Designing a minibinder against CheW

The starting design is a 66-residue minibinder that lays two of its strands against CheW, a purine-binding chemotaxis protein from Haloarculaceae.

Target sequence: MATAQDSQTQKIEFTLGGQMYCVDVRYVTEVANVRDITPIPGASAHVKGMMDLRGRTTSIIDPKIVFDIEDTGDAESILVFDPAEVDDGAVGWIVNEVTQVAEIDETEVGDALAGSNDAVRGILHRDDEFVIWVDPNGISL

Starting binder: SWITYRELLDEYGLDPVVLGIEEDDMVEIEILAEFLDSRGRRFVLARIEYEEDGEPVERIMKFRIR

The predicted pose of the binder on its target:
């Protein structure tokens, strides 16, 4: 069953190094503070480690590595995903700032740029900036 | 808008022990989104602001609704 409007879905927007991104809101369970992250020996470079979130061990991915974005040292949060909606289970992304929720008409989303990561669903042009729509399932542990 | 802890629990199922909110404390809630998950269950994503030990606290969390 689609949402109330098949072409429009709500997206939560966030930044990575000053660039605006968004994911479908249905993936998100919470936005949490960054705490001690325990590195996982042998994990992929984009897997920052594990973090305990109220008794649930959550794998933390750094999407800046996947999207080749320089770390600016800005304040960070964890965008925590619903394990039932993401293939890899209990996963979160470390992001800079969660800014807003917006309703997006998916028929107005432009194609991803050539060479974009497979997680990129498309690009929205809004005023003088782009918002890059990404799929949490496009970045594996 | 401000609501009581009891209203938050009754309407959204939020566990006050987990958040450290007293039963009669006021919280400010802003509904950011209302959506259905892949199984058709209804949720809101909300920003919740309250005080914990005199300090302001902000959480953004998903709650199931009826």
């Amino acid at each position: 069953m689609a949402t109330a409007q098949d072409s429009q879905t709500q997206k939560i927007e966030f930044t990575l190094g000053g660039q605006m991104y968004c994911v479908d809101v249905r993936y998100v369970t919470e936005v949490a503070n960054v705490r001690d992250i325990t590195p996982i020996p042998g994990a992929s470079a984009h897997v920052k480690g594990m973090m305990d979130l109220r008794g649930r061990t959550t794998s933390i991915i750094d999407p800046k590595i996947v999207f080749d974005i320089e770390d600016t040292g800005d304040a960070e949060s964890i965008l925590v995903f619903d394990p039932a909606e993401v293939d890899d289970g209990a996963v979160g992304w470390i992001v800079n700032e969660v800014t807003q929720v917006a309703e997006i008409d998916e028929t107005e989303v432009g194609d991803a740029l050539a060479g974009s990561n497979d997680a990129v669903r498309g690009i929205l042009h809004r005023d003088d900036e782009f918002v890059i729509w990404v799929d949490p399932n496009g970045i594996s542990l | 808008s401000w609501i009581t802890y009891r209203e938050l629990l009754d309407e959204y199922g939020l566990d006050p022990v987990v958040l450290g909110i007293e039963e009669d404390d006021m919280v400010e809630i802003e509904i950011l989104a209302e959506f259905l998950d892949s199984r058709g269950r209804r949720f809101v994503l909300a920003r919740i602001e309250y005080e914990e030990d005199g300090e302001p606290v902000e959480r953004i969390m998903k709650f199931r609704i009826r």

The binder's third strand pairs with the target through backbone hydrogen bonds, Ile60 to target Val31 and Lys62 to target Thr29. On its first strand, Leu32, Ala33 and Phe35 cover a patch formed by target Gln10, Val25, Arg26 and Val101, and in the following loop Ser38 hydrogen-bonds to target Glu85. All structures and binding changes here come from a model's assessment of each variant's interface, not from measurement. Edits are always in the binder, and each candidate is built on, and compared with, the best design so far.

The first candidate is p.Ala33Thr + p.Ser38His. Ala33 rests against target Gln10 and Val25, while Ser38 holds target Glu85 through both backbone and side chain. Predicted affinity is much lower, and the model cannot place the binder reliably. A bulky histidine may be unable to reproduce serine's short hydrogen bond, though the pair does not separate the two edits.

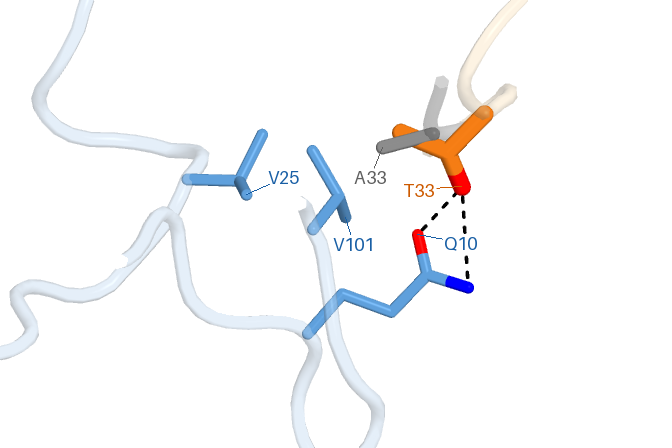
The site of p.Ala33Thr with target Gln10, Val25 and Val101; close-ups show the old side chain in gray, the new one in orange and target residues in blue. Only one of the repeated predictions is pictured each time, with dashes for its possible hydrogen bonds; the text goes by what most predictions agree on, which may be fewer bonds.

Next, p.Ala33Lys + p.Ile60Phe changes the same alanine and the isoleucine that pairs with and leans on target Val31. Again predicted affinity is far lower, with no dependable binding arrangement. Both side chains grow, and phenylalanine lacks the beta-branching that suits a strand, so either could be responsible.

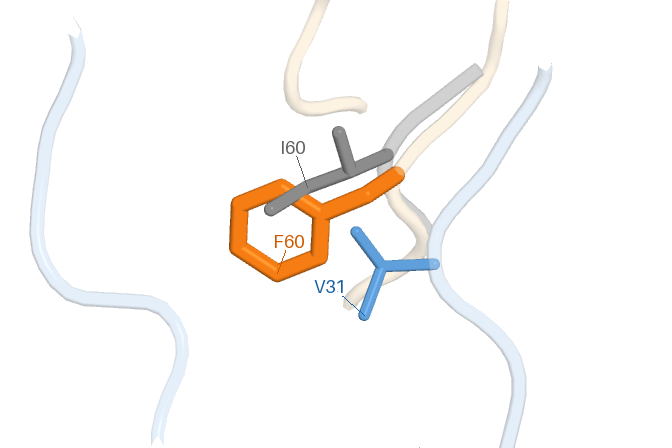
The edit p.Ile60Phe near target Val31, with the variant laid onto the earlier design's pose.

The edit p.Met61Gln replaces a methionine lying against target Glu30. Predicted affinity is higher, and this becomes the best design so far. Gln61 only brushes target Thr29, Glu30 and Arg54. A neutral amide is plausible among such polar neighbors, but these light contacts do not explain the gain.

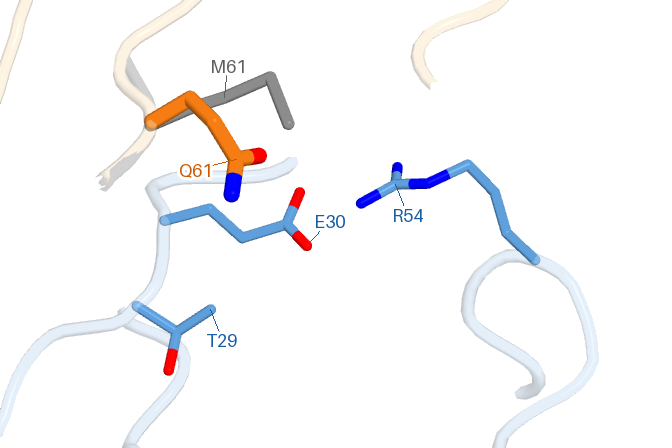
The edit p.Met61Gln beside target Thr29, Glu30 and Arg54.

In p.Phe35Met, the residue replaced is an aromatic one resting on target Val25 and Arg26. The candidate has much lower predicted affinity and no settled position. Methionine is hydrophobic too, but its flexible chain probably cannot stand in for a flat ring against a valine and the long stem of an arginine.

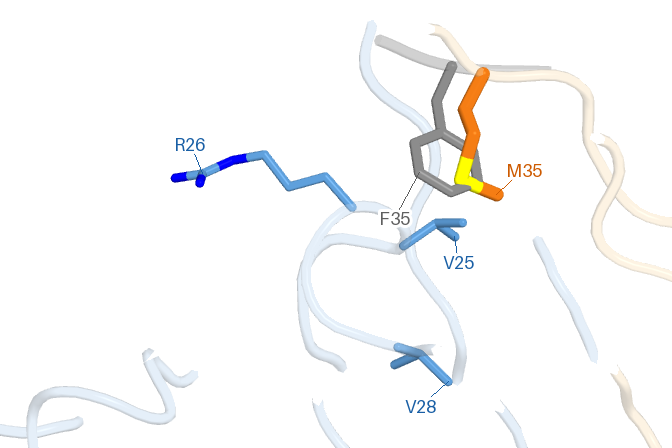
The edit p.Phe35Met with target Val25, Arg26 and Val28.

The pair p.Glu34Ala + p.Ser38Gln alters a glutamate that now just grazes target Gln10 and the serine bonded to target Glu85. Predicted affinity comes out far lower. Ala34 still grazes Gln10, but Gln38 makes only faint contact with target Arg26 and Glu85. The lost hydrogen bonds are the likelier cause, although the serine edit is not isolated.

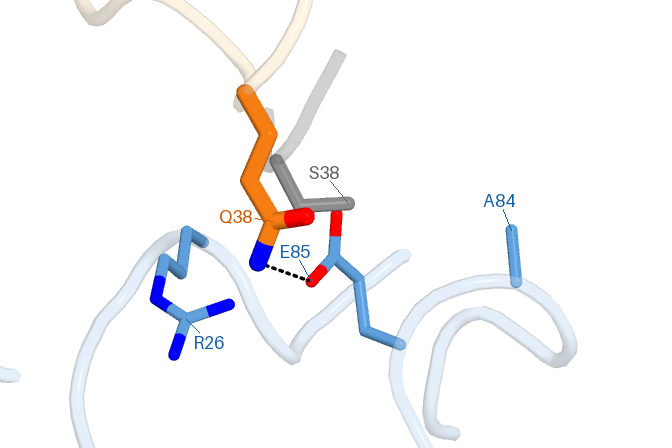
The edit p.Ser38Gln near target Arg26, Ala84 and Glu85.

With p.Lys62Tyr, the change falls on a lysine that pairs with and lies against target Thr29 and forms a salt bridge to target Asp82. The result is a much lower predicted affinity, and the binder's placement becomes uncertain. Tyrosine cannot supply the positive charge, which may help hold the paired strands in position.

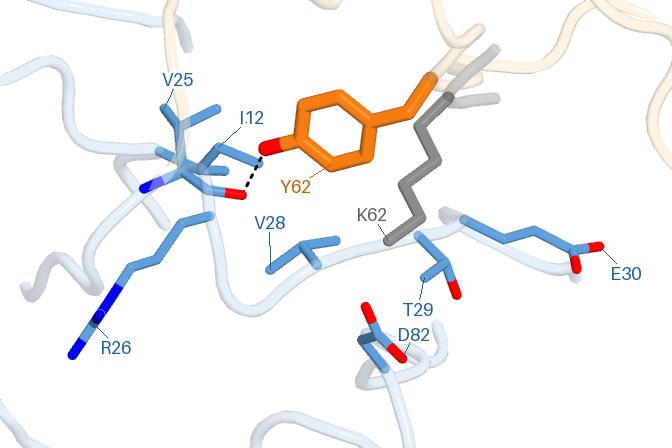
The edit p.Lys62Tyr among target residues including Thr29, Glu30 and Asp82.

Then p.Gln61Glu changes the glutamine in light contact with target Thr29, Glu30 and Arg54. Predicted affinity is lower. Glu61 gains a salt bridge to target Arg54 but brings its negative charge close to target Glu30. Since the two side chains have nearly the same shape, repulsion seems to outweigh the new attraction.

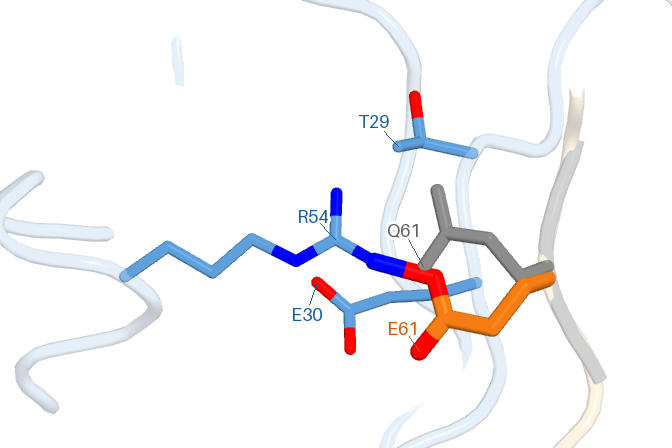
The edit p.Gln61Glu with target Thr29, Glu30 and Arg54.

The candidate p.Trp2Tyr + p.Ile65Ala edits two residues with no steady contact to the target. Its predicted affinity is far lower, and no trustworthy complex emerges. Interface contacts cannot account for this; shrinking two hydrophobic side chains may disturb the binder's own fold.

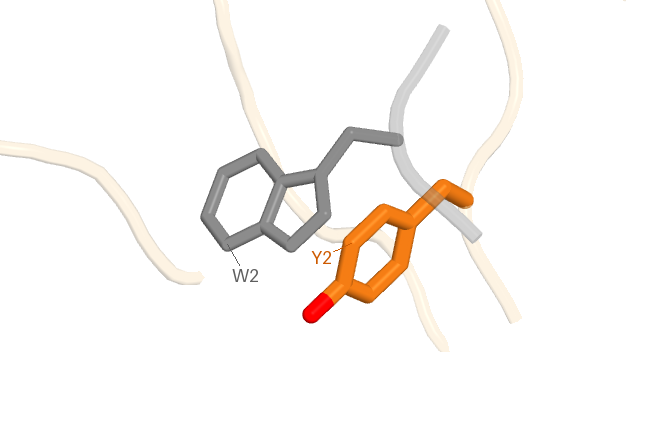
The edit p.Trp2Tyr, with the variant laid onto the earlier design's pose and no target residue near enough to draw.

In p.Glu23Asp + p.Arg59Gln, the glutamate has no lasting target contact, and the arginine sits near the like charge of target Arg54. The pair gives higher predicted affinity, and both edits are carried forward. Gln59 hydrogen-bonds to target Glu30, binder Gln61 gains a hydrogen bond to the backbone of target Thr29, and Asp23 stays out of contact. Trading repulsion for a hydrogen bond is the likely benefit, though a contribution from Asp23 cannot be excluded.

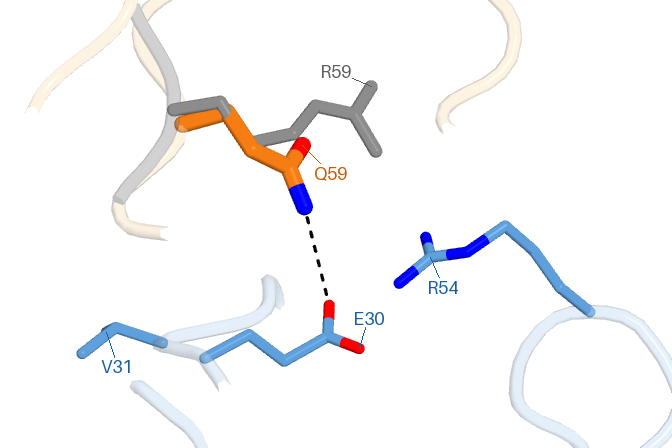
The edit p.Arg59Gln with target Glu30, Val31 and Arg54.

The edits p.Leu45Lys + p.Gln61Arg replace a leucine skimming target Ile12, Val28, Thr29 and Val101, and the glutamine bonded to the backbone of target Thr29. Predicted affinity is much lower, and the model finds no convincing placement. Lysine would bring charge into a largely hydrophobic patch, and arginine could be repelled by target Arg54; either might do the damage.

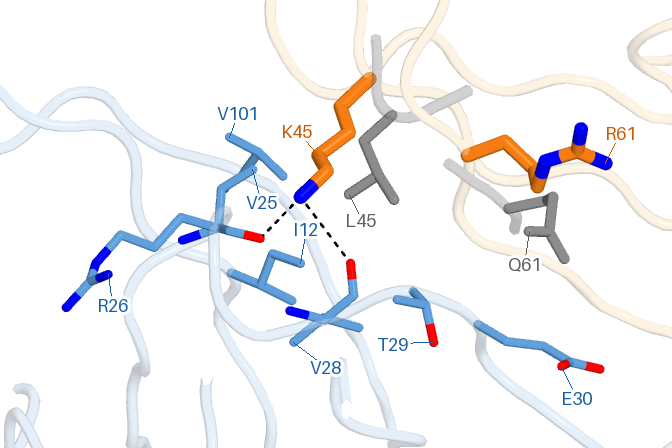
The edits p.Leu45Lys + p.Gln61Arg among target residues including Ile12, Val28, Thr29, Glu30 and Val101.

Next comes p.Val18Glu + p.Ala33Lys. Val18 makes a backbone hydrogen bond to target Arg54, and Ala33 lightly touches target Gln10, Val25 and Val101. Here predicted affinity is lower. The binder sits differently: Glu18 has no steady contact, while Lys33 lies against target Val25 and Arg26, hydrogen-bonds to the backbone of target Arg26 and Val28, and forms a salt bridge with target Asp82. These new contacts apparently fail to repay what the shift costs.

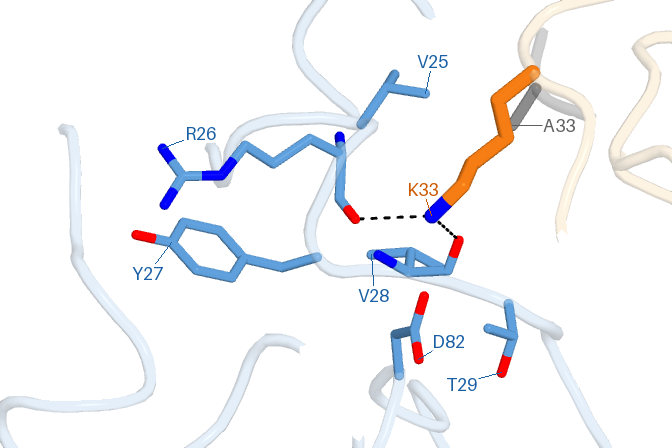
The edit p.Ala33Lys near target Val25, Arg26, Val28 and Asp82, with the old binder laid onto the new pose.

The edit p.Gln61Glu returns, now that Gln61 hydrogen-bonds to the backbone of target Thr29. Once more, predicted affinity is lower. That bond disappears, and Glu61 again bridges to target Arg54 while approaching target Glu30. The repeat supports the idea that an acid is poorly suited here.

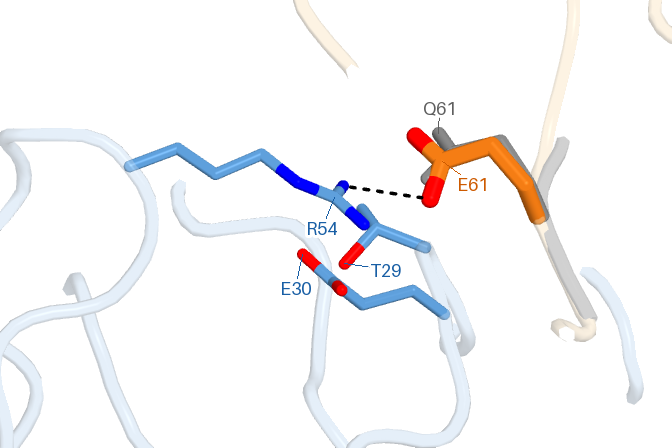
The edit p.Gln61Glu beside target Thr29, Glu30 and Arg54.

The candidate p.Phe35Val + p.Arg39Tyr changes the ring on target Val25 and Arg26, plus a loop arginine with no steady contact. Far lower predicted affinity follows. Val35 keeps the same partners, Tyr39 meets target Ala84, and binder Leu45 settles against target Val25. Valine probably covers the patch less fully than a ring does, though the tyrosine may share the blame.

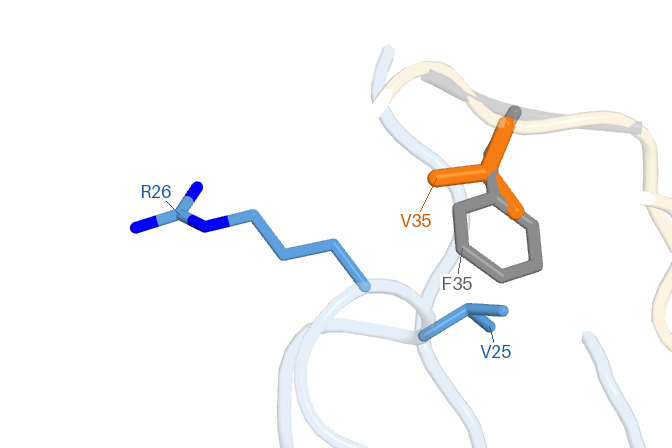
The edit p.Phe35Val with target Val25 and Arg26.

In p.Leu19Tyr + p.Gln61Met, the leucine just reaches target Arg54, and the glutamine is bonded to the backbone of target Thr29. Predicted affinity is much higher, and the best design so far takes both edits. Tyr19 makes a backbone hydrogen bond to target Arg54, binder Val18 now rests against target Glu30, and Met61 only skims target Thr29 and Glu30. Because methionine was earlier the poorer choice at 61, a better-seated loop around Tyr19 is a tempting explanation, but the edits may work together.

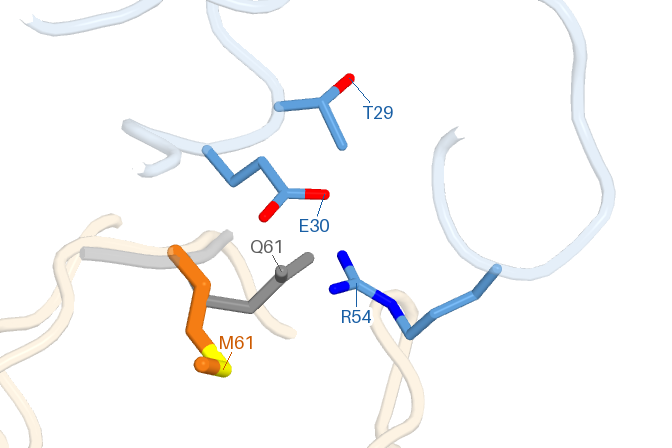
The edit p.Gln61Met with target Thr29, Glu30 and Arg54.

The single edit p.Phe35Leu again replaces the ring lying on target Val25 and Arg26. It leaves predicted affinity far lower and the binder without a reliable position. As with methionine and valine, hydrophobicity alone seems insufficient.

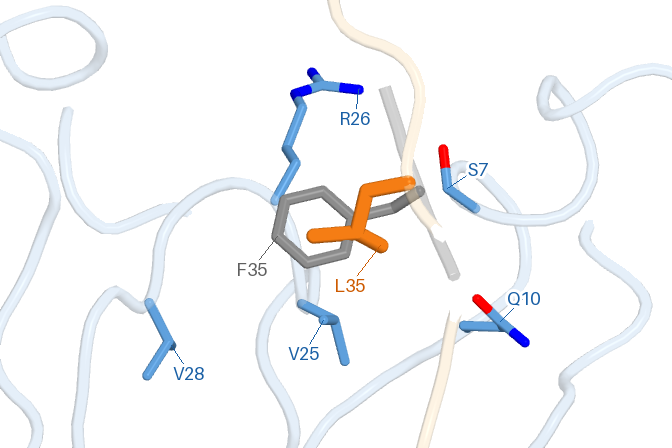
The edit p.Phe35Leu near target Gln10, Val25, Arg26 and Val28.

Now p.Ala33Thr appears alone, at the alanine against target Gln10 and Val25. Predicted affinity is about the same, and the alanine stays. Thr33 hydrogen-bonds to target Gln10 and contacts it along with target Val25 and Val101, while binder Leu45 closes onto Val25. The added contacts bring no evident gain, but this tolerance points to histidine as the trouble in the first candidate, albeit on a different background.

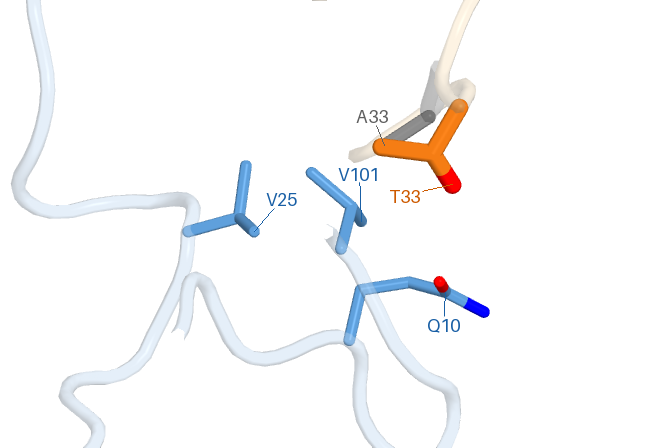
The edit p.Ala33Thr with target Gln10, Val25 and Val101.

The pair p.Phe35Leu + p.Leu45Met changes the same ring and a leucine grazing target Ile12, Val25, Val28 and Val101. Predicted affinity is much lower, with the complex poorly defined. Leu35 alone has that effect, so we learn only that Met45 does not rescue it.

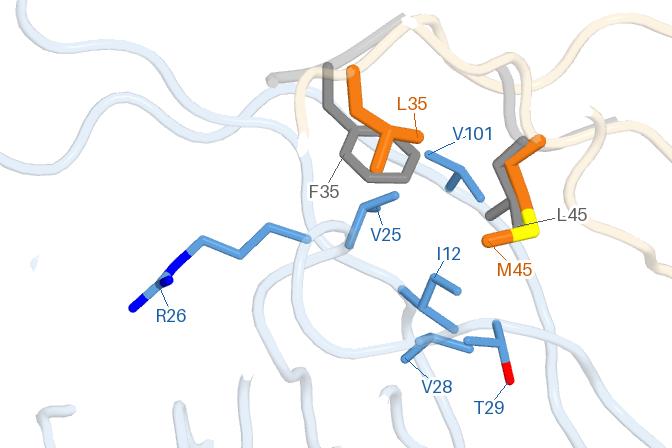
The edits p.Phe35Leu + p.Leu45Met among target residues including Ile12, Val25, Arg26, Val28 and Val101.

With p.Asp37Ala, the residue replaced is an aspartate close to the like charges of target Asp82 and Glu85. The model gives a far lower predicted affinity. Ala37 retains only a faint contact with target Glu85. Removing repulsion ought to help, so the contacts do not explain this; the aspartate may shape the turn that presents binder Ser38.

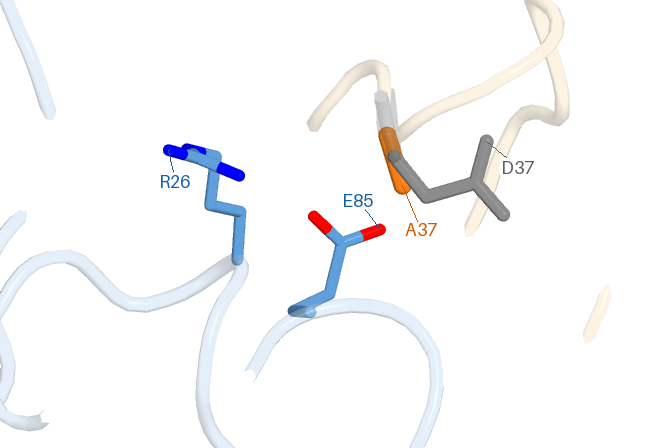
The edit p.Asp37Ala near target Arg26 and Glu85.

The candidate p.Tyr19Phe + p.Leu32Phe alters the tyrosine whose backbone bonds to target Arg54 and the leucine against target Val101. Predicted affinity is much lower, and the model cannot settle on a binding arrangement. A larger ring might crowd target Val101, or the tyrosine's hydroxyl might support the binder's loop; the pair cannot distinguish these.

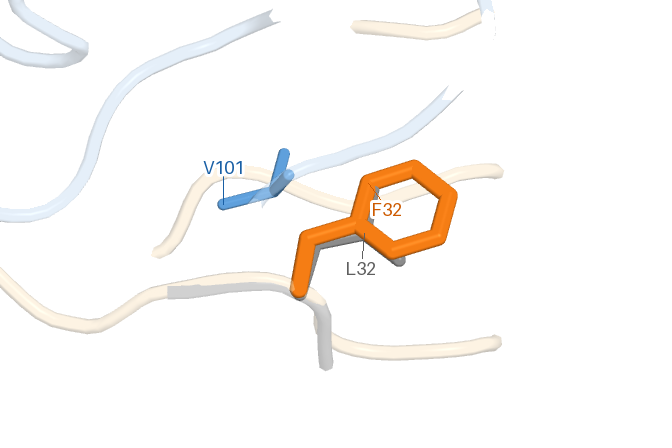
The edit p.Leu32Phe beside target Val101.

The best design overall carries p.Leu19Tyr + p.Glu23Asp + p.Arg59Gln, with position 61 back at methionine. Its predicted affinity is much higher than that of the starting design, and its interface is modelled with confidence.

Final binder: SWITYRELLDEYGLDPVVYGIEDDDMVEIEILAEFLDSRGRRFVLARIEYEEDGEPVEQIMKFRIR

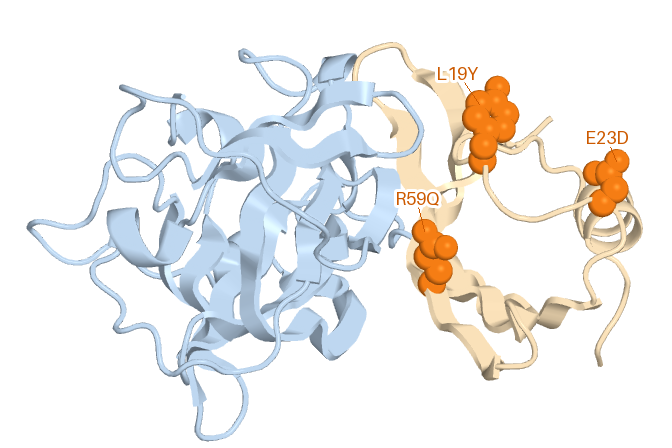
The whole final complex, with the target in pale blue, the binder in pale orange and side chains that differ from the start as orange spheres.

For this target, the predictions favor a binder strand paired with target Thr29 and Val31, carrying isoleucine at 60 and a lysine at 62 that reaches target Asp82. Over target Val25 and Arg26 they favor phenylalanine at binder position 35, flanked by a small alanine or threonine at 33 and leucines at 32 and 45. Near target Glu85, they favor keeping binder Ser38 for its hydrogen bonds, and Asp37 despite its charge.

Around the opposite charges of target Glu30 and Arg54, the predictions favor neutral binder residues: glutamine at 59, glutamine or methionine at 61, and a loop bearing Val18 and Tyr19. They argue against an acid at 61, a nonaromatic residue at 35 and the loss of Lys62. Less certainly, since these edits came in pairs, they also discourage larger side chains at 32, 38 and 60, a charge at 45, and trimming the binder's hydrophobic residues away from the interface.